# Nanobody mutations against a DUF7684 protein

The target is a DUF7684 domain-containing protein from a Gammaproteobacteria bacterium.

Target sequence: MQYLQLAPSGKPPNISGFQPYKAVVIIEAAITPTQQTRISHWLIESGCLYMMAWGDDCASWEESVQLANRAAFVTAEIPDQSLVITTWHEDELLKDVFWHAKYTAMHPCFILENVLLFILQRPKTNRASLLHMQISD

Starting nanobody, numbered sequentially: QVQLVESGGGLVQAGGSLRLSCVVSGSISSYVQQGWYRQAPGKQRELVAAIFYDRPAYYVDSVKGRFTISKDNAKKTVYLQMNSLKPEDTADYFCNLLSRRGSSGDVWGQGTQVTVSS

Folding the sequences together gives this model.
């Protein structure tokens, strides 16, 4: 599992070596539609094939990622290998989302072993506490 | 609201076949996956086969080549064709709709027992 914490206006890193992956997106900060769209397209372009949204307005994140996936293709049909499955987890405990990610989140074309824990929040912690949360590759 | 009714379980000898059916009442438009799970005594429930929207299916390794999931949208029915059955396939089989709204929106059937005797 890889951990990424990003402020709403932050620039997502290059994780192209991590694809294909599934993401638990934890939304704990206010976000504009433009910021949501940018992050949604980054998830698609960086190789996310299953996105699980939890937190503030998580249903809108599910919709935004679906729109980004569709927008990446000029045809109406998304190729099976590029289909991104999306869910939102309203009124669930975060531990139940992690259980879903581990045991339920499957893709028809790939075994998704790589998991990104994406946390959208303002950083309140020093850099040392972020290093403790990072899981080595 | 949405309900699932499984049928087709029973007792069968090893090497035999069964076809499980799951009739869906209500709209399925809010679901990302239609699947079959099974649970043997003392074990966790496991995903056996799934259809992602209308796309190619997933199968757990132990059933690949023996089981086939399919659906008939006109009849709102999901099928699990189980061939070359083994005693290890003995379990309660559950039909499921996996919601876009996560586990709180998921729908489960009551289950149908499959018993494979040697």
């Amino acid at each position: 599992m890889q951990y990424l914490q990003l402020a709403p206006s932050g620039k997502p890193p290059n994780i192209s070596g991590f694809q294909p992956y599934k993401a638990v997106v934890i939304i704990e900060a206010a976000i504009t539609p433009t910021q949501q769209t940018r992050i949604s397209h980054w998830l698609i372009e960086s190789g996310c094939l299953y996105m699980m949204a939890w937190g503030d307005d998580c249903a809108s994140w599910e919709e935004s990622v679906q729109l980004a996936n569709r927008a990446a293709f000029v045809t109406a049909e998304i190729p099976d290998q590029s289909l991104v499955i999306t869910t939102w987890h309203e009124d669930e405990l975060l531990k139940d989302v992690f259980w879903h990610a581990k045991y339920t989140a499957m893709h028809p074309c790939f075994i998704l072993e790589n998991v990104l824990l994406f946390i959208l929040q303002r950083p309140k912690t020093n850099r040392a506490s972020l290093l403790h949360m990072q899981i080595s590759d | 609201q949405v309900q699932l009714v499984e049928s087709g379980g029973g007792l069968v000898q090893a090497g035999g076949s069964l076809r499980l059916s799951c009739v869906v009442s209500g709209s399925i438009s809010s679901y990302v996956q239609q699947g079959w799970y099974r649970q043997a005594p003392g074990k966790q429930r496991e995903l056996v086969a799934a259809i992602f929207y209308d796309r190619p299916a997933y199968y757990v390794d132990s059933v690949k080549g023996r089981f086939t999931i399919s659906k008939d949208n006109a009849k709102k029915t999901v099928y699990l064709q189980m061939n070359s059955l083994k005693p290890e396939d003995t379990a309660d089989y559950f039909c499921n709709l996996l919601s876009r709204r996560g586990s709180s929106g998921d729908v489960w059937g009551q289950g149908t027992q499959v018993t494979v005797s040697s």

Every structure and outcome here is a computer's prediction of the interface, not an experimental measurement.

## Step 1: F52S

Problem: The starting nanobody has no reliably modelled position on the target, so its CDR2 residue F52 has no known partners. What does serine do here?

Solution: F52S is disfavored by the calculation, and the parent stays. The binder's placement remains uncertain, so contacts cannot explain the loss.

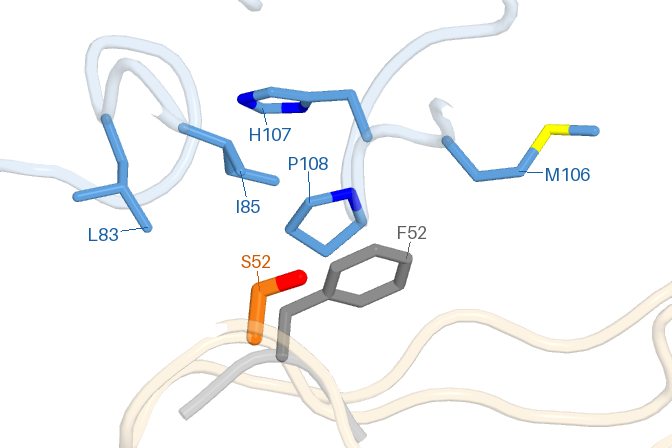
F52S near target I85, M106 and P108, with the old side chain gray, the new one orange and target residues blue. Dashes in these pictures mark polar contacts in a single prediction; the description keeps to bonds found in a majority of the models.

## Step 2: R100S

Problem: Binder R100, in CDR3, likewise has no established contacts. How does shortening it to serine rank?

Solution: It ranks better and becomes the parent. A defined complex emerges, with S100 hydrogen-bonding to target E62 and pairing backbone to backbone with the strand residue W88. Why the mutation helps the binder settle is unclear.

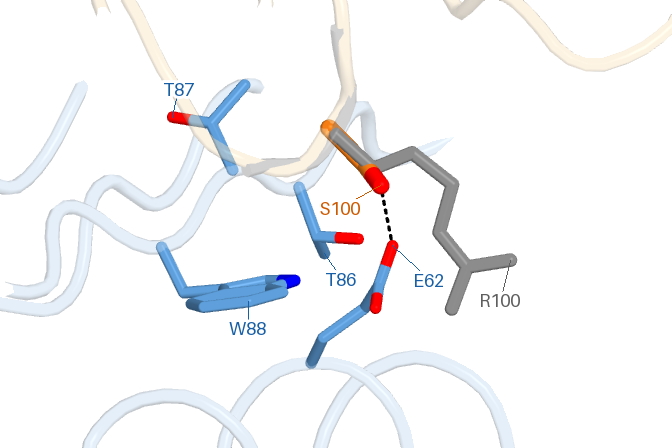
R100S with target E62, T87 and W88.

## Step 3: F52Y

Problem: Binder F52 now rests against target I85, M106 and P108. What follows from adding a hydroxyl to make tyrosine?

Solution: The result is a large predicted loss, with no dependable docking. This nonpolar patch probably compensates poorly for stripping water from a hydroxyl.

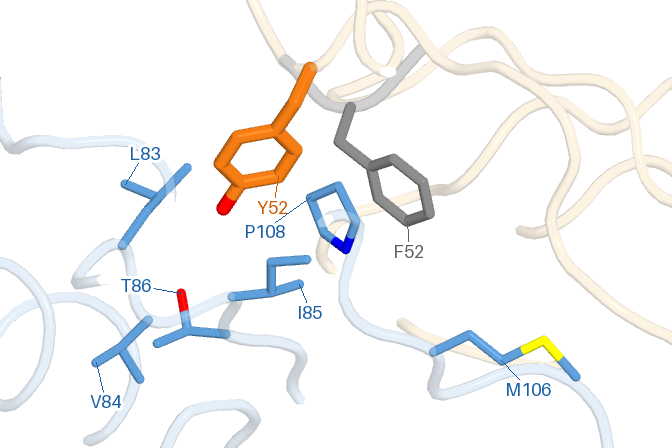
F52Y with target I85, M106 and P108.

## Step 4: G102L

Problem: G102 in the binder's CDR3 shares a backbone hydrogen bond with target W88. How does leucine compare?

Solution: G102L ranks far worse, and the complex is no longer well defined. Pairing with W88 may require glycine's backbone freedom, or leave no room for a side chain.

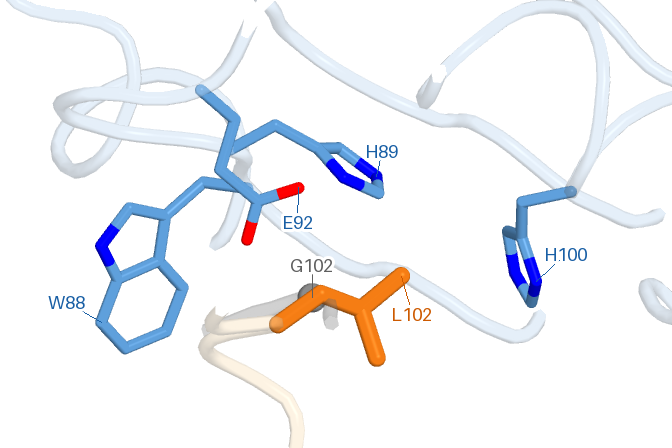
G102L with target W88, H89 and E92.

## Step 5: R101F

Problem: Binder R101 lies against target W88 and forms a salt bridge with D91. What happens with phenylalanine?

Solution: The variant is a much poorer predicted binder and lacks a reliable placement. A phenyl ring could in principle meet tryptophan, but it cannot replace the charge pairing with D91, which likely matters.

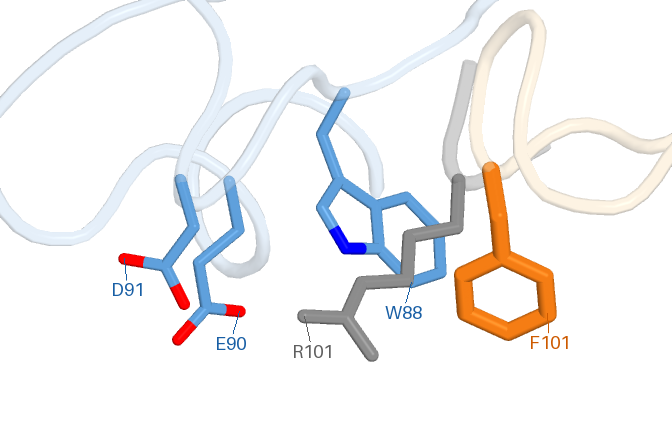
R101F with target W88, E90 and D91.

## Step 6: R55M

Problem: R55 in the binder's CDR2 forms a salt bridge with target D80, hydrogen-bonds to the I78 backbone and touches L83. How does methionine fare?

Solution: The calculation strongly disfavors it and finds no convincing arrangement. Methionine is long and flexible too, but has neither a charge nor a side-chain hydrogen-bond donor, suggesting that arginine's polar tip is what this loop needs.

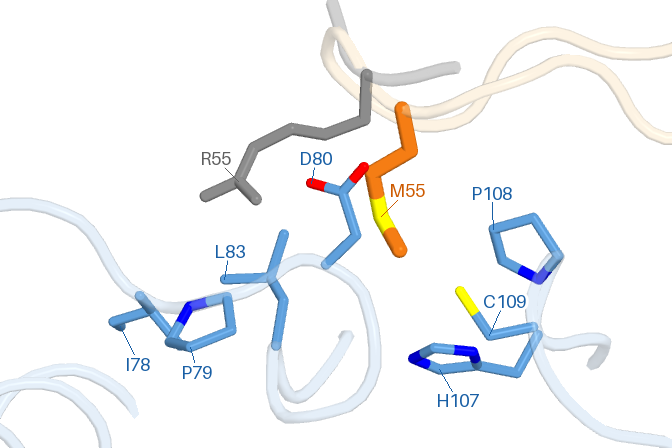
R55M with target I78, D80 and L83.

## Step 7: S99Q

Problem: Binder S99, in CDR3, only grazes target T87. What is the effect of the longer glutamine?

Solution: S99Q is a large predicted gain and is carried forward. Q99 still only brushes T87, but binder L98 now meets target H100. Hydrogen bonds from binder S100 to target E62 and from binder S103 to target E92 drop out, although S103 keeps one through the backbone. Direct contacts do not explain the gain; glutamine may influence how CDR3 sits.

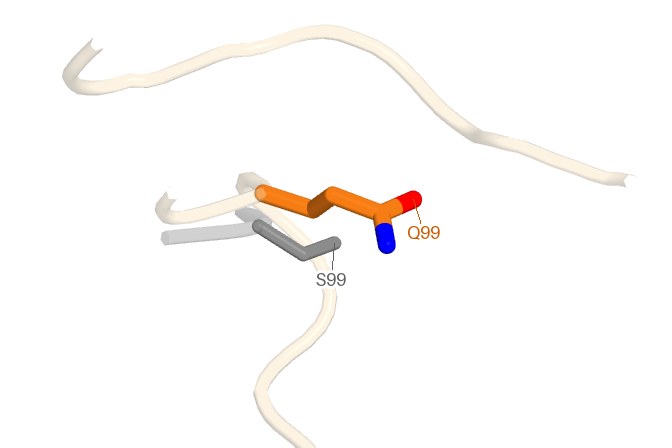
S99Q, with no target residue near enough to be drawn.

## Step 8: S103P

Problem: Binder S103 makes that backbone hydrogen bond to target E92. What would proline do?

Solution: It ranks far worse, leaving the binding mode unresolved. Proline lacks a backbone NH and restricts the chain's angles, and either property could disturb this part of CDR3.

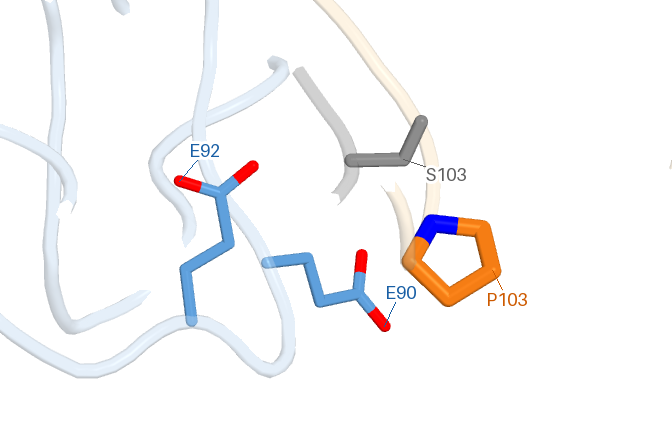
S103P laid onto the parent's pose, with target E90 and E92.

## Step 9: F52Y

Problem: With Q99 in the parent, binder F52 still contacts target I85, M106 and P108. How does tyrosine rank in this setting?

Solution: F52Y is again predicted to bind far more weakly, with no trustworthy placement. The CDR3 change does not appear to make this patch more welcoming to a hydroxyl.

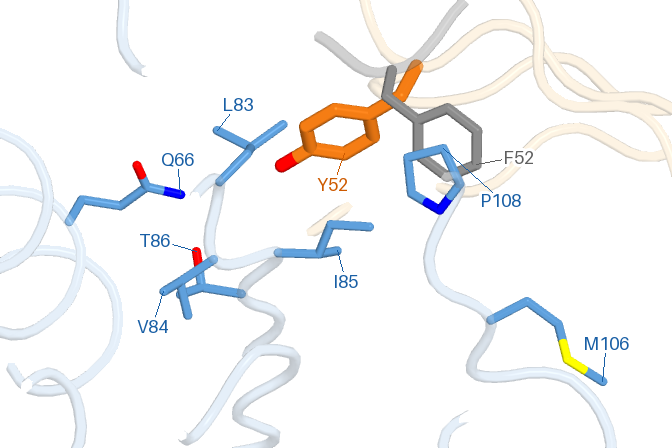
F52Y with target L83, I85, M106 and P108.

## Step 10: R55L

Problem: Binder R55 still engages target D80, L83 and the I78 backbone. What if it becomes leucine?

Solution: This is a large predicted loss, and the docking becomes uncertain. Leucine and methionine both remove the salt bridge and hydrogen bond, so nonpolar contact with L83 seems insufficient.

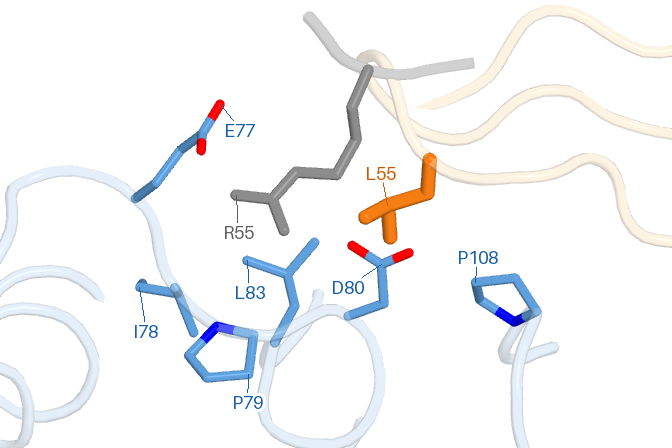
R55L with target I78, D80 and L83.

## Step 11: P56V

Problem: P56 in the binder's CDR2 has no persistent contact with the target. How does valine compare?

Solution: P56V is a better predicted binder and becomes the parent. V56 nestles against target D80 and P108, while binder R55 loses its contact with L83. The branched side chain probably fills space between two target loops, and removing proline may also relax CDR2.

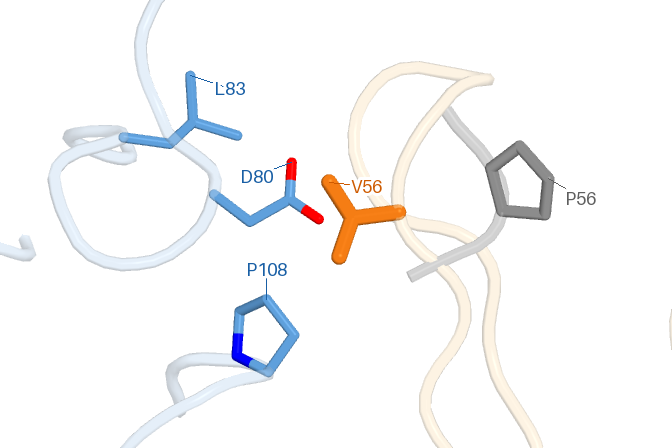
P56V with target D80, L83 and P108.

## Step 12: L98F

Problem: L98 in the binder's CDR3 leans on the target's helical residue H100. What does phenylalanine change?

Solution: The ranking is about the same, so L98 stays. F98 keeps the H100 contact and also reaches target T87. There seems to be room for a ring, but little reward for it.

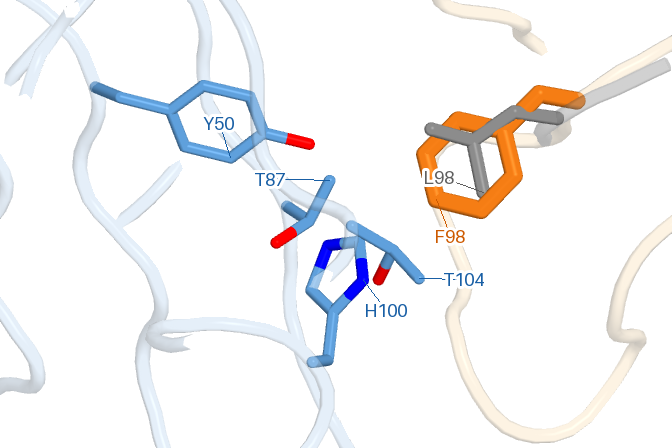
L98F with target T87, H100 and T104.

## Step 13: F52Y

Problem: The parent now also carries V56, and its F52 remains against target I85, M106 and P108. What is the outcome for tyrosine here?

Solution: It ranks worse, though by less than before, and F52 stays. The complex remains defined: Y52 touches I85 and P108 and hydrogen-bonds to the M106 backbone, while binder R55 regains L83. The new bond apparently does not repay the cost of burying a hydroxyl and losing nonpolar contact with M106.

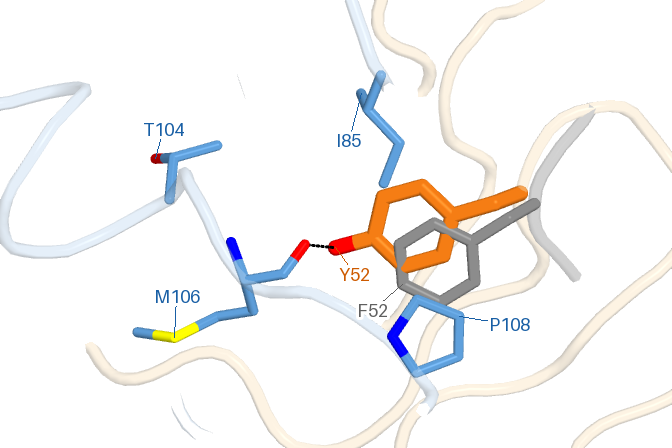
F52Y with target I85, T104, M106 and P108.

## Step 14: Y58F

Problem: Binder Y58, in CDR2, lies on target M106 and P108. What happens when its hydroxyl is removed?

Solution: The calculation has no clear preference, and Y58 is kept. F58 touches the same two residues, so the ring appears to do the work.

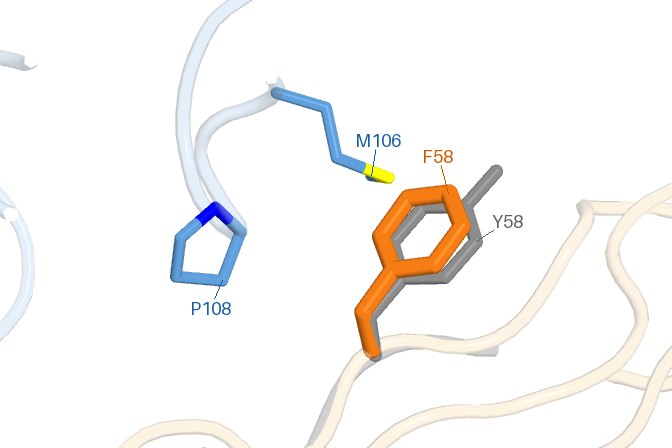
Y58F with target M106 and P108.

## Step 15: L98I

Problem: Binder L98 contacts target H100. How does its isomer isoleucine rank?

Solution: About level with the parent, which stays. I98 touches target T104 instead, one helical turn along. With leucine, phenylalanine and isoleucine all comparable, this site seems to accept varied hydrophobic shapes.

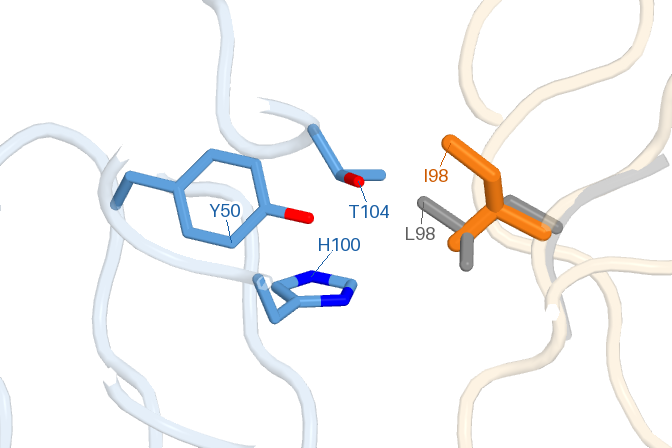
L98I with target Y50, H100 and T104.

## Step 16: Y53W

Problem: Y53 in the binder's CDR2 sits against target L83 and I85 and hydrogen-bonds to Q66 and the T86 backbone. What does tryptophan do?

Solution: Y53W is a far poorer predicted binder, and no reliable complex is found. The indole is bulkier and lacks tyrosine's hydroxyl, so it probably cannot reproduce this combination of fit and hydrogen bonding.

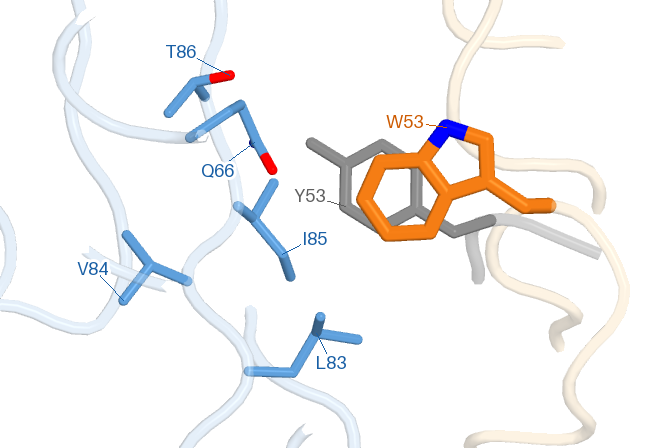
Y53W laid onto the parent's pose, with target Q66, L83, I85 and T86.

## Step 17: S100R

Problem: In the current parent, binder S100 again hydrogen-bonds to target E62 and pairs with the W88 backbone. What comes of restoring the original arginine?

Solution: The ranking is essentially unchanged, and S100 stays. R100 keeps the backbone pairing, forms a salt bridge with E62 and lies against W88. Arginine evidently can fit, so serine's advantage in step 2 seems to depend on the rest of the sequence, which now includes Q99 and V56.

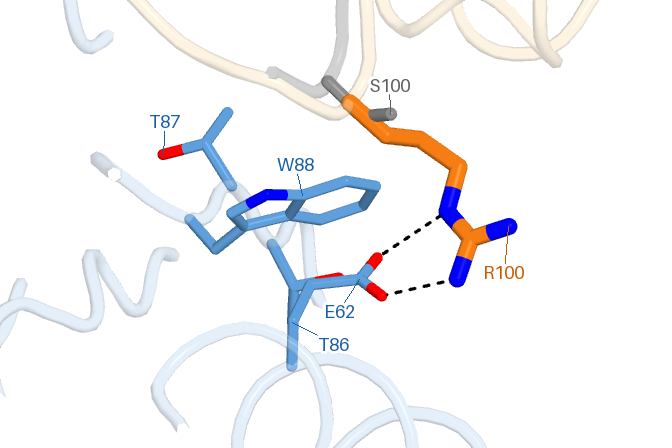
S100R with target E62, T87 and W88.

## Step 18: S100A

Problem: Binder S100 bonds to both target E62 and the W88 backbone. How does alanine, without the hydroxyl, compare?

Solution: It brings neither a clear predicted gain nor a loss, and the parent is retained. A100 gives up E62 but touches W88 and preserves the backbone bond. All three residues share that bond, suggesting it matters more than the side chain.

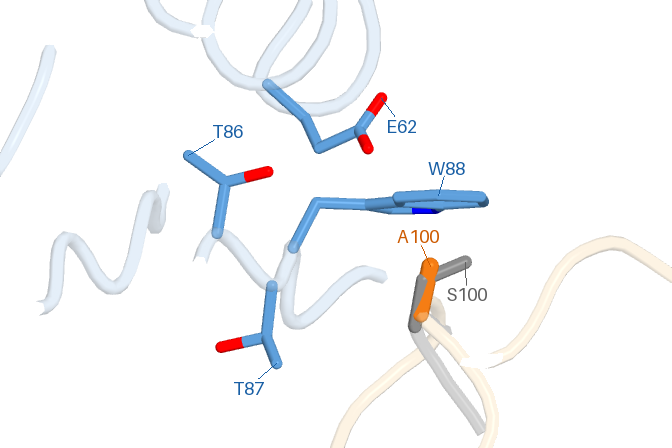
S100A with target E62, T86 and W88.

## The resulting design

The best design carries P56V, S99Q and R100S. It ranks far better than the start, and its interface is predicted with confidence.

Final sequence: QVQLVESGGGLVQAGGSLRLSCVVSGSISSYVQQGWYRQAPGKQRELVAAIFYDRVAYYVDSVKGRFTISKDNAKKTVYLQMNSLKPEDTADYFCNLLQSRGSSGDVWGQGTQVTVSS

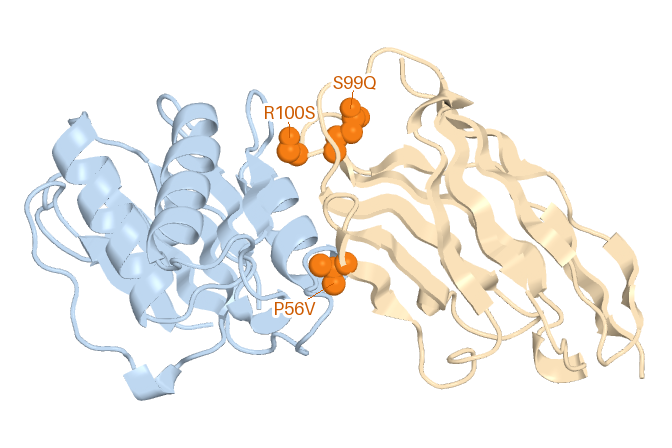
The final complex, with the target pale blue, the binder pale orange and the side chains that differ from the start as orange spheres.

## What the predictions favor against this target

The target's nonpolar patch of I85, M106 and P108 favors hydrophobic partners: phenylalanine at binder position 52, either tyrosine or phenylalanine at 58, and valine over proline at 56. Binder V32 and framework L47 also touch this patch but are untested. Nearby, the predictions favor tyrosine at 53 for target Q66 and T86, and arginine at 55 for target D80 and I78.

In CDR3, they favor backbone pairing with target W88 through binder positions 100 and 102, with glycine at 102. Arginine at 101 suits target D91, and serine at 103 keeps a backbone bond to target E92. Glutamine is strongly favored over serine at 99 despite minimal contact. In the improved binder, 98 accepts leucine, isoleucine or phenylalanine, and 100 accepts serine, alanine or arginine.

The predictions argue against serine or tyrosine at 52, tryptophan at 53, nonpolar replacements for R55 or R101, leucine at 102 and proline at 103.